# A nanobody against a phage nuclease

The binder covers a largely helical surface of the recombination enhancement RecA-dependent nuclease from an unclassified Caudoviricetes virus. Two segments, distant in sequence, meet there and mix glutamates with hydrophobic side chains and glycines.

Target sequence: MNSKEKAHIEKVVSLGCVVCSELGIQDSPAEAHHIGNGTMGKKASNFEVIPLCPSHHRLGGYGVAVHAGRKAFESAYGTERGLLEIVLEKVNE

Starting nanobody (VHH): QLQLVESGGGLVQAGGSMRLSCAASRYFFLWIVGWHRQAPGKQRELVAKIVLNETDYADSVKGRFTISRDNTKNTVYLQMNSLKVEDTAVYYCAARRISSTDPYWGQGTQVTVSS

The two are predicted to dock like this:
């Protein structure tokens, strides 16, 4: 991972959980989540990352954590691509 | 800042159908989005509201109007069926964060139902 990618991920994580933020909760520390590209064998892009708190990333159950079920997560909180759009707009301000 | 643009309004005969669209300048899936209308000489009234997957309707439109959204297009829709002359109004899209009482408003689109 090069220095530009590292700086991007650090800035994304510093925003806090995008789901919590959209729900009006501002101080949710986040982890980096690489969104799916839909193609087996392709590497995830280090510029296509959304910040999710541990609950929304991996520790929440089905319908809460993206790792517990992407379709259920997206039904509850919006698509990974839609959430990425929010994140990239904030990073590029 | 959130910008909202309504489209799809126009002239329709009573009993007809029409679909309004509200396009947002950013992804707003987790926002409270509503359609309001204002007929000449009347106060603006809430017609339909969507938040997450829950919808709510004014009694005057229940069973005839459906609010929905397309998460891939930053767009919320109002499907209006069995239109009546009294549905004639300027229709406005409004959106706000769950934690806010101050919505952003679109410019409105005219719906005119002729008998």
């Amino acid at each position: 991972m090069n220095s530009k990618e590292k700086a991007h991920i650090e800035k994304v994580v510093s925003l806090g959980c995008v789901v919590c933020s959209e729900l009006g909760i501002q101080d949710s520390p986040a982890e980096a989540h690489h969104i799916g590209n839909g193609t087996m064998g392709k590497k995830a892009s280090n510029f296509e990352v959304i910040p999710l708190c541990p609950s929304h990333h991996r520790l929440g159950g089905y319908g809460v954590a993206v790792h517990a079920g992407r379709k259920a997560f997206e039904s509850a909180y919006g698509t990974e691509r839609g959430l990425l759009e929010i994140v990239l707009e904030k990073v590029n301000e | 800042q959130l910008q909202l643009v309504e489209s799809g309004g126009g002239l329709v005969q009573a009993g007809g159908s029409m679909r309004l669209s509200c396009a947002a300048s950013r992804y707003f899936f987790l926002w409270i989005v509503g359609w309001h209308r204002q007929a000449p000489g009347k106060q603006r009234e809430l017609v339909a509201k969507i938040v997450l997957n829950e919808t709510d309707y004014a009694d005057s439109v229940k069973g005839r109007f459906t609010i929905s959204r397309d998460n891939t297009k930053n767009t919320v829709y109002l499907q209006m069926n069995s239109l009546k002359v009294e549905d004639t109004a300027v229709y406005y899209c409004a959106a706000r964060r769950i934690s806010s009482t101050d919505p952003y408003w679109g410019q409105g689109t005219q719906v005119t139902v002729s008998s």

All structures and binding changes here are computed, not measured. Each mutant is compared with the parent, the best design up to that point. Numbering runs sequentially along each chain rather than by an antibody scheme, and residues belong to the binder unless marked as the target's.

## CDR1 and CDR3 against the helices

Q: L30 rests against target E22, L23 and Y77, and W31 hydrogen-bonds to target E22. With L to E at position 30 and W to K at position 31, is predicted binding stronger or weaker?

A: Far weaker, with no reliable placement on the target. A glutamate probably suits neither the hydrophobic patch nor its acidic neighbor, although either mutation could be responsible.

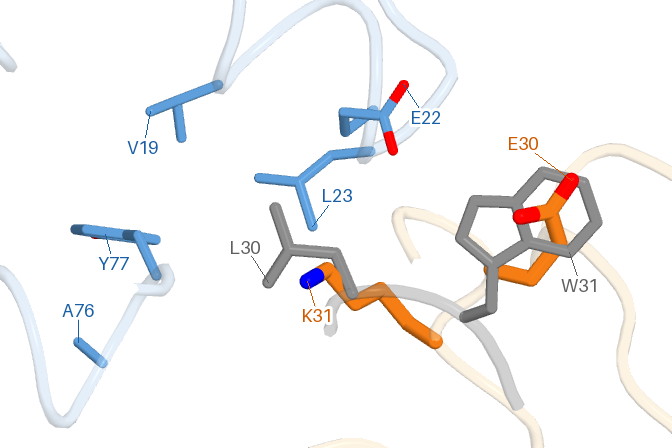
Position 30 (L to E) and position 31 (W to K) overlaid on the parent's pose, with old side chains gray, new ones orange, and target residues including E22, L23 and Y77 blue. Dashes in these pictures mark polar contacts in a single prediction; only those that persist from model to model count as bonds in the text.

Q: Y27 lies over target G78, G82 and I86 and hydrogen-bonds to target T79; L30 contacts target E22, L23 and Y77. Do Y to V at position 27 and L to V at position 30 make a gain-of-binding mutant?

A: No, predicted binding is about neutral, and the parent stays. V27 keeps target G82 and I86, and V30 keeps target E22 and L23. The binder shifts: F29 moves onto target E22 and L23, N71 bonds to the target S75 backbone, and W31 loses its hydrogen bond. The new contacts may offset the losses.

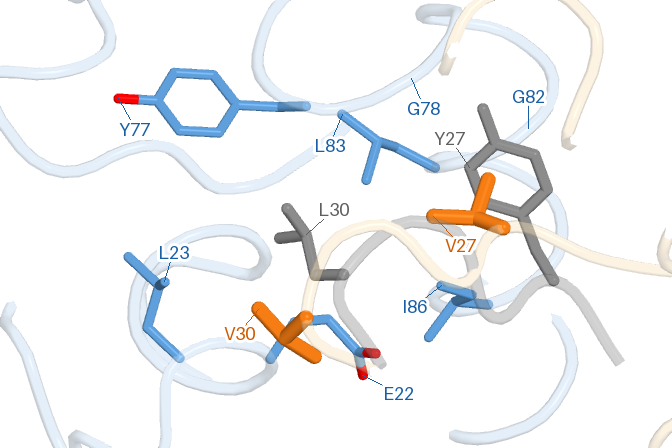
Position 27 (Y to V) and position 30 (L to V), with target E22, L23, G82 and I86.

Q: Y27 covers target G78, G82 and I86, while S99 grazes target G24. Should Y to N at position 27 and S to K at position 99 go into affinity maturation?

A: No; they seem to undermine predicted binding, and the pose becomes uncertain. Asparagine may replace the ring's packing poorly, but the lysine could also contribute.

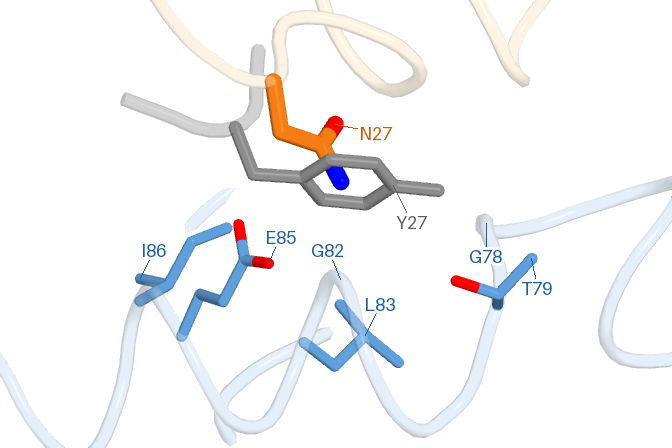
Y to N at position 27, with target G78, T79, G82 and I86.

Q: R97 hydrogen-bonds to the target S21 backbone and forms a salt bridge with target E22. Does R to H at position 97 improve, impair or maintain binding?

A: It is predicted to impair binding severely, and no dependable pose emerges. Histidine, shorter and mostly uncharged, probably lacks the reach and charge this site favors.

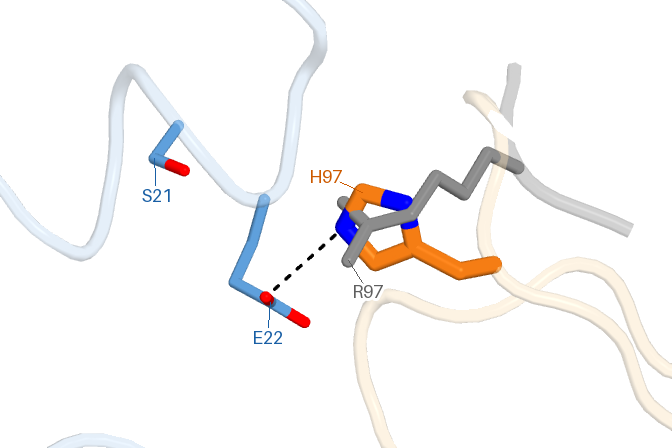
R to H at position 97, with target S21 and E22.

Q: R26 also forms a salt bridge with target E22. Is R to N at position 26 an upgrade or a downgrade?

A: Neither; it is a sideways move in computed binding, so R26 stays. N26 rests against target E85 and hydrogen-bonds to target E89, which may compensate for the salt bridge.

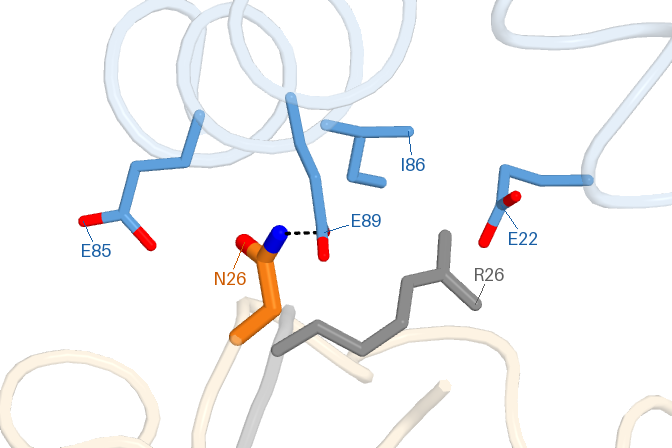
R to N at position 26, with target E22, E85 and E89.

Q: R26 pairs with target E22, and S99 brushes target G24. With R to D at position 26 and S to G at position 99, is predicted binding stronger or weaker?

A: Far weaker, with the binding mode unresolved. Since similarly sized asparagine is tolerated, aspartate's charge may be repelled by the nearby target glutamates. Glycine could also loosen CDR3.

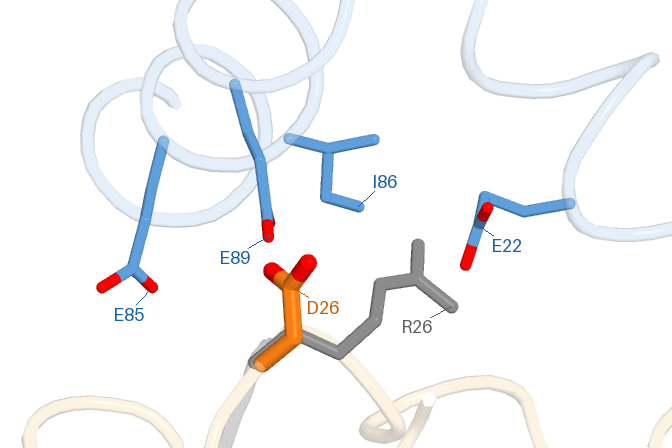
R to D at position 26 overlaid on the parent's pose, with target E22, E85 and E89.

Q: Y27 sits on target G78, G82 and I86, and L30 on target E22, L23 and Y77. Do Y to W at position 27 and L to Y at position 30 bring a gain of binding?

A: No, a large loss is predicted, and the mutant cannot be placed with confidence. Two valines are tolerated here, so one or both larger rings may crowd the interface.

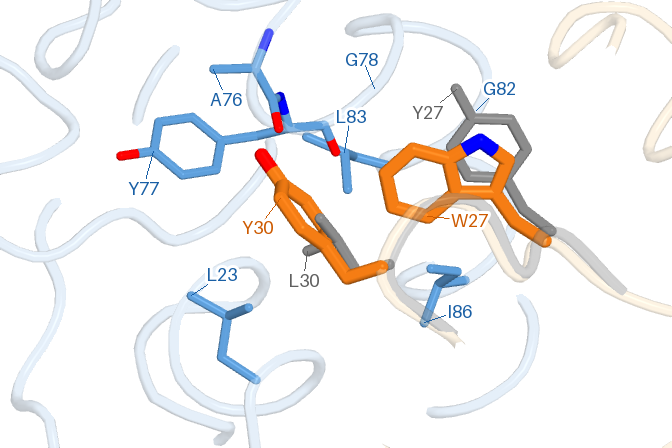
Position 27 (Y to W) and position 30 (L to Y) overlaid on the parent's pose, with target L23, Y77, G82 and I86.

## CDR2 and the patch around target A76 and Y77

Q: L52 makes only slight contact with target A76. Should L to R at position 52 go into affinity maturation?

A: Yes; it seems to boost predicted binding greatly, and this mutant becomes the parent. R52 hydrogen-bonds to the target A76 backbone, while L30 gains packing against target V19 and R97 against target E22. A long, flexible hydrogen-bond donor probably anchors this edge as leucine cannot.

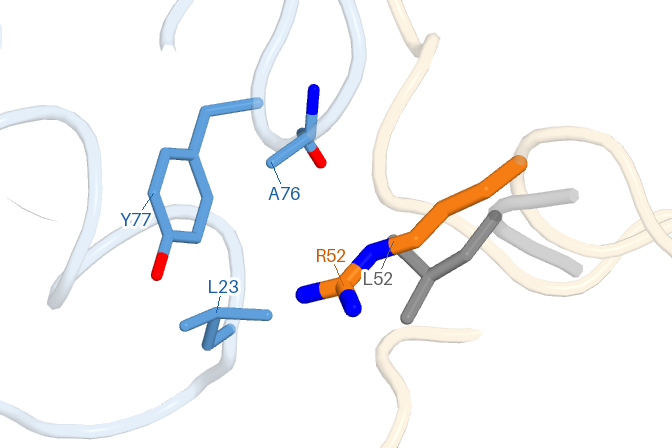
L to R at position 52, with target L23, A76 and Y77.

Q: In this parent, F29 lies against target Y77 and G78, and S99 hydrogen-bonds to the backbone of target L23 and G24. Do F to K at position 29 and S to Y at position 99 improve, impair or maintain binding?

A: They are expected to impair it heavily, leaving no trustworthy pose. Lysine may forfeit the ring's flat packing, or tyrosine may be too bulky against the target backbone.

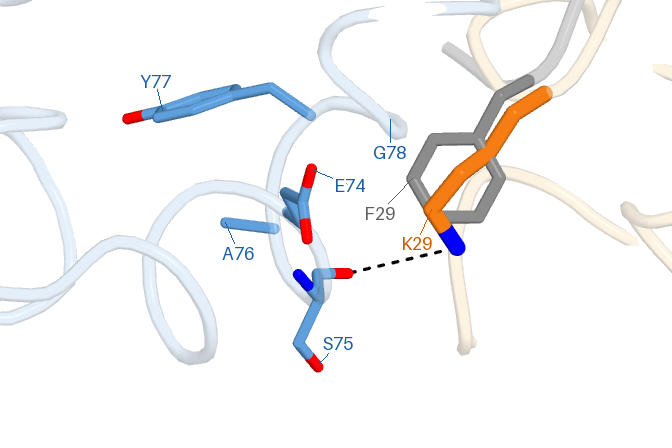
F to K at position 29, with target A76, Y77 and G78.

Q: F29 contacts target Y77 and G78; L30 contacts target V19, E22, L23 and Y77. Is F to M at position 29 with L to I at position 30 an upgrade or a downgrade?

A: A predicted downgrade. I30 keeps the same partners, but M29 only grazes target G78. R52, R97 and S99 each lose a hydrogen bond, although others form to target S75 and T79. Losing the ring is a plausible cause, though it is not tested alone.

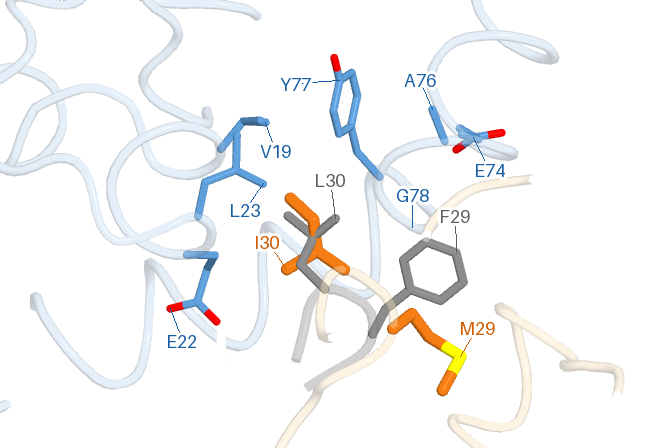
Position 29 (F to M) and position 30 (L to I), with target V19, L23, Y77 and G78.

Q: F28 brushes target E22, and R52 bonds to the target A76 backbone. With F to K at position 28 and R to Y at position 52, is predicted binding stronger or weaker?

A: Far weaker, and the pose is in doubt. The rigid tyrosine may miss the backbone bond. F28 might help shape CDR1, but its scant target contact explains little.

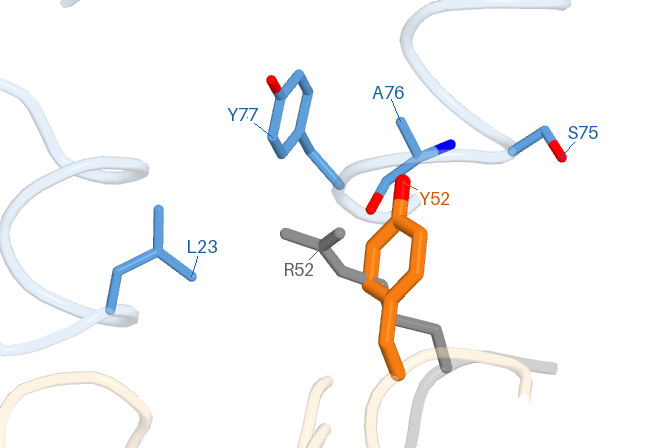
R to Y at position 52 overlaid on the parent's pose, with target S75, A76 and Y77.

## The surfaces around target G82 and L23

Q: Y27 covers target G78, G82 and I86 and bonds to the target T79 backbone; I98 grazes target L23. Do Y to A at position 27 and I to L at position 98 make a gain-of-binding mutant?

A: No, computed binding falls sharply, and no reliable pose remains. Alanine is probably too small to cover this surface, though the conservative CDR3 mutation may contribute.

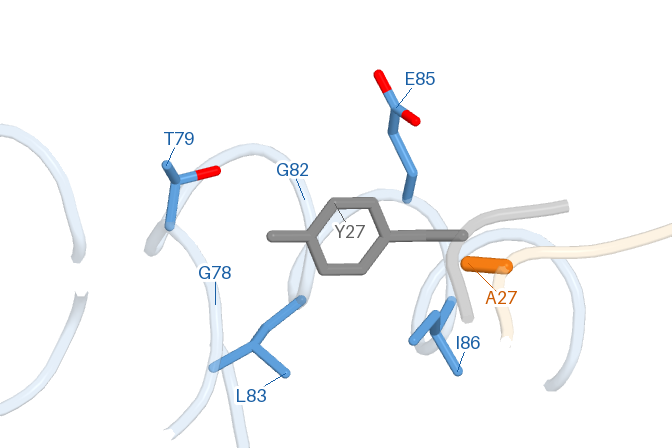
Y to A at position 27, with target G78, T79, G82 and I86.

Q: R52 bonds to the backbone of target A76, and S99 to that of target L23 and G24. Should R to Q at position 52 and S to L at position 99 go into affinity maturation?

A: Yes; together they seem to boost predicted binding, and both enter the parent. Q52 keeps the backbone bond, suggesting that it needs no positive charge. L99 retains the main-chain bond to target L23 and trades serine's side-chain bonds for packing against target L23 and I25. That hydrophobic contact may help, but neither mutation is isolated.

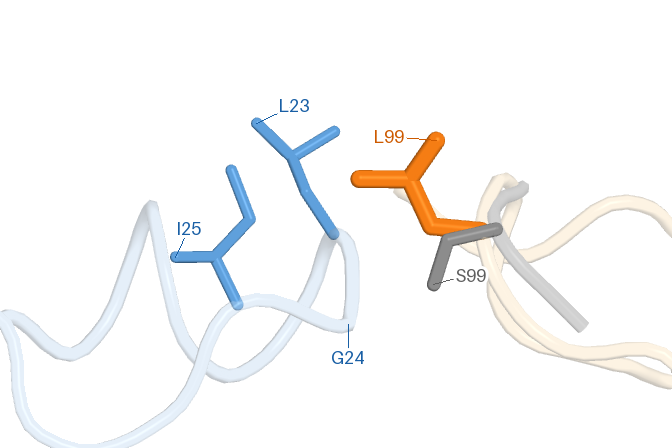
S to L at position 99, with target L23, G24 and I25.

Q: Y27 still contacts target G78, T79, G82 and I86, and its backbone now bonds to target E85. Does Y to N at position 27 alone improve, impair or maintain binding?

A: It is predicted to impair binding greatly. N27 keeps only target I86, both hydrogen bonds disappear, and F29 loses contact with target S75. The target glycines probably leave a shallow surface that a small polar side chain covers poorly.

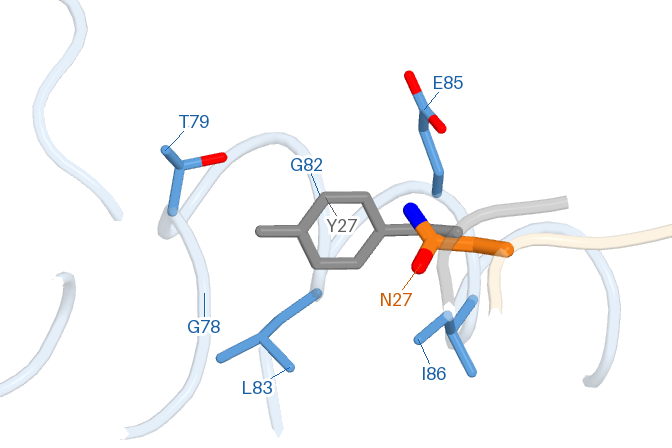
Y to N at position 27, with target T79, G82, E85 and I86.

Q: Y27 has those same partners, and I98 rests against target L23. Is Y to N at position 27 with I to Y at position 98 an upgrade or a downgrade?

A: A large predicted downgrade. N27 again keeps only target I86, F29 loses target S75, and Y98 scarcely meets target L23. The added ring apparently cannot offset the loss in CDR1.

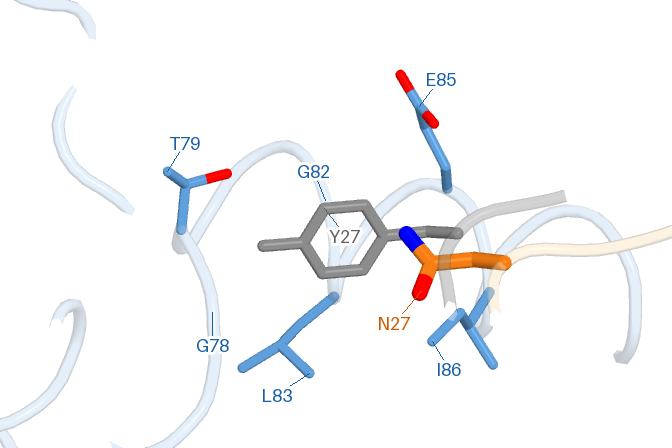
Y to N at position 27, with target G78, G82 and I86.

Q: V51 has no consistent target contact, while R97 bonds to the target S21 backbone and lies along target E22, L23 and G24. With V to Y at position 51 and R to K at position 97, is predicted binding stronger or weaker?

A: Stronger, and both mutations are kept. K97 preserves the backbone bond and packing against target E22 and G24, probably because it is also long and positive. Y51 only brushes target L23, F29 loses target S75, and L30 loses target V19, so the contacts do not explain the gain.

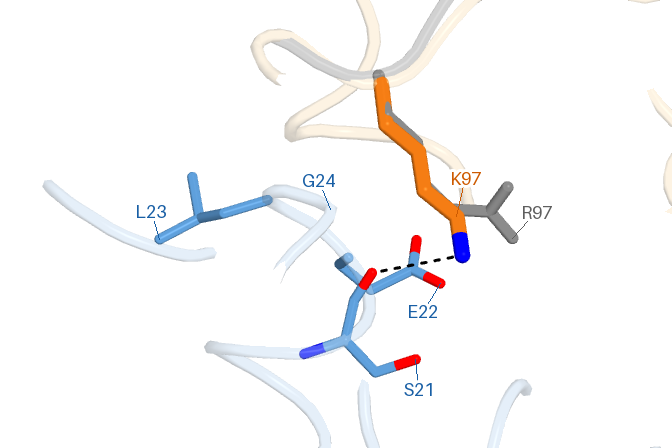
R to K at position 97, with target S21, E22, L23 and G24.

## The whole interface

This last mutant is the overall best. It carries Y51, Q52, K97 and L99, has a confidently modelled interface, and is predicted to bind far better than the start.

Final sequence: QLQLVESGGGLVQAGGSMRLSCAASRYFFLWIVGWHRQAPGKQRELVAKIYQNETDYADSVKGRFTISRDNTKNTVYLQMNSLKVEDTAVYYCAARKILSTDPYWGQGTQVTVSS

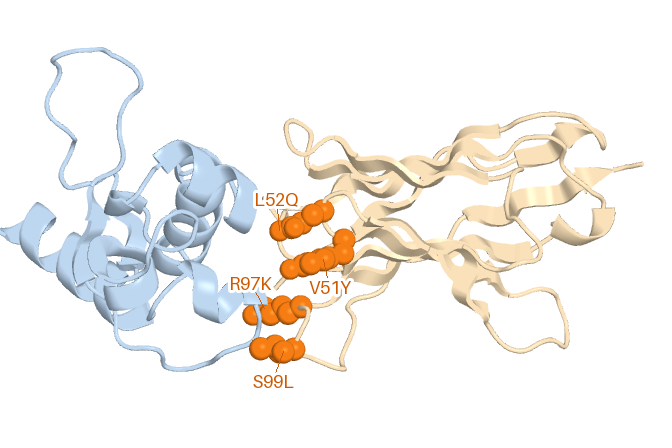
The final complex, with the target pale blue, the binder pale orange, and side chains that differ from the start as orange spheres.

The predictions favor a hydrophobic CDR1 core: tyrosine at position 27 over target G78, G82 and I86, phenylalanine at 29 against target A76 to G78, and a medium aliphatic residue at 30 against target L23 and Y77. R26 and W31 engage target E22, although neutral asparagine also serves at 26.

Around that core, they favor a flexible hydrogen-bond donor at 52 and a long, positive side chain at 97, both reaching target backbone. Leucine at 99 suits target L23 and I25, though it and Y51 are supported only by paired mutations.

They argue most directly against asparagine at 27 and histidine at 97. Paired mutations also suggest avoiding acidic residues at 26 and 30, alanine at 27, loss of the ring at 29, tyrosine at 52 or 99, and enlarging 27 and 30 together.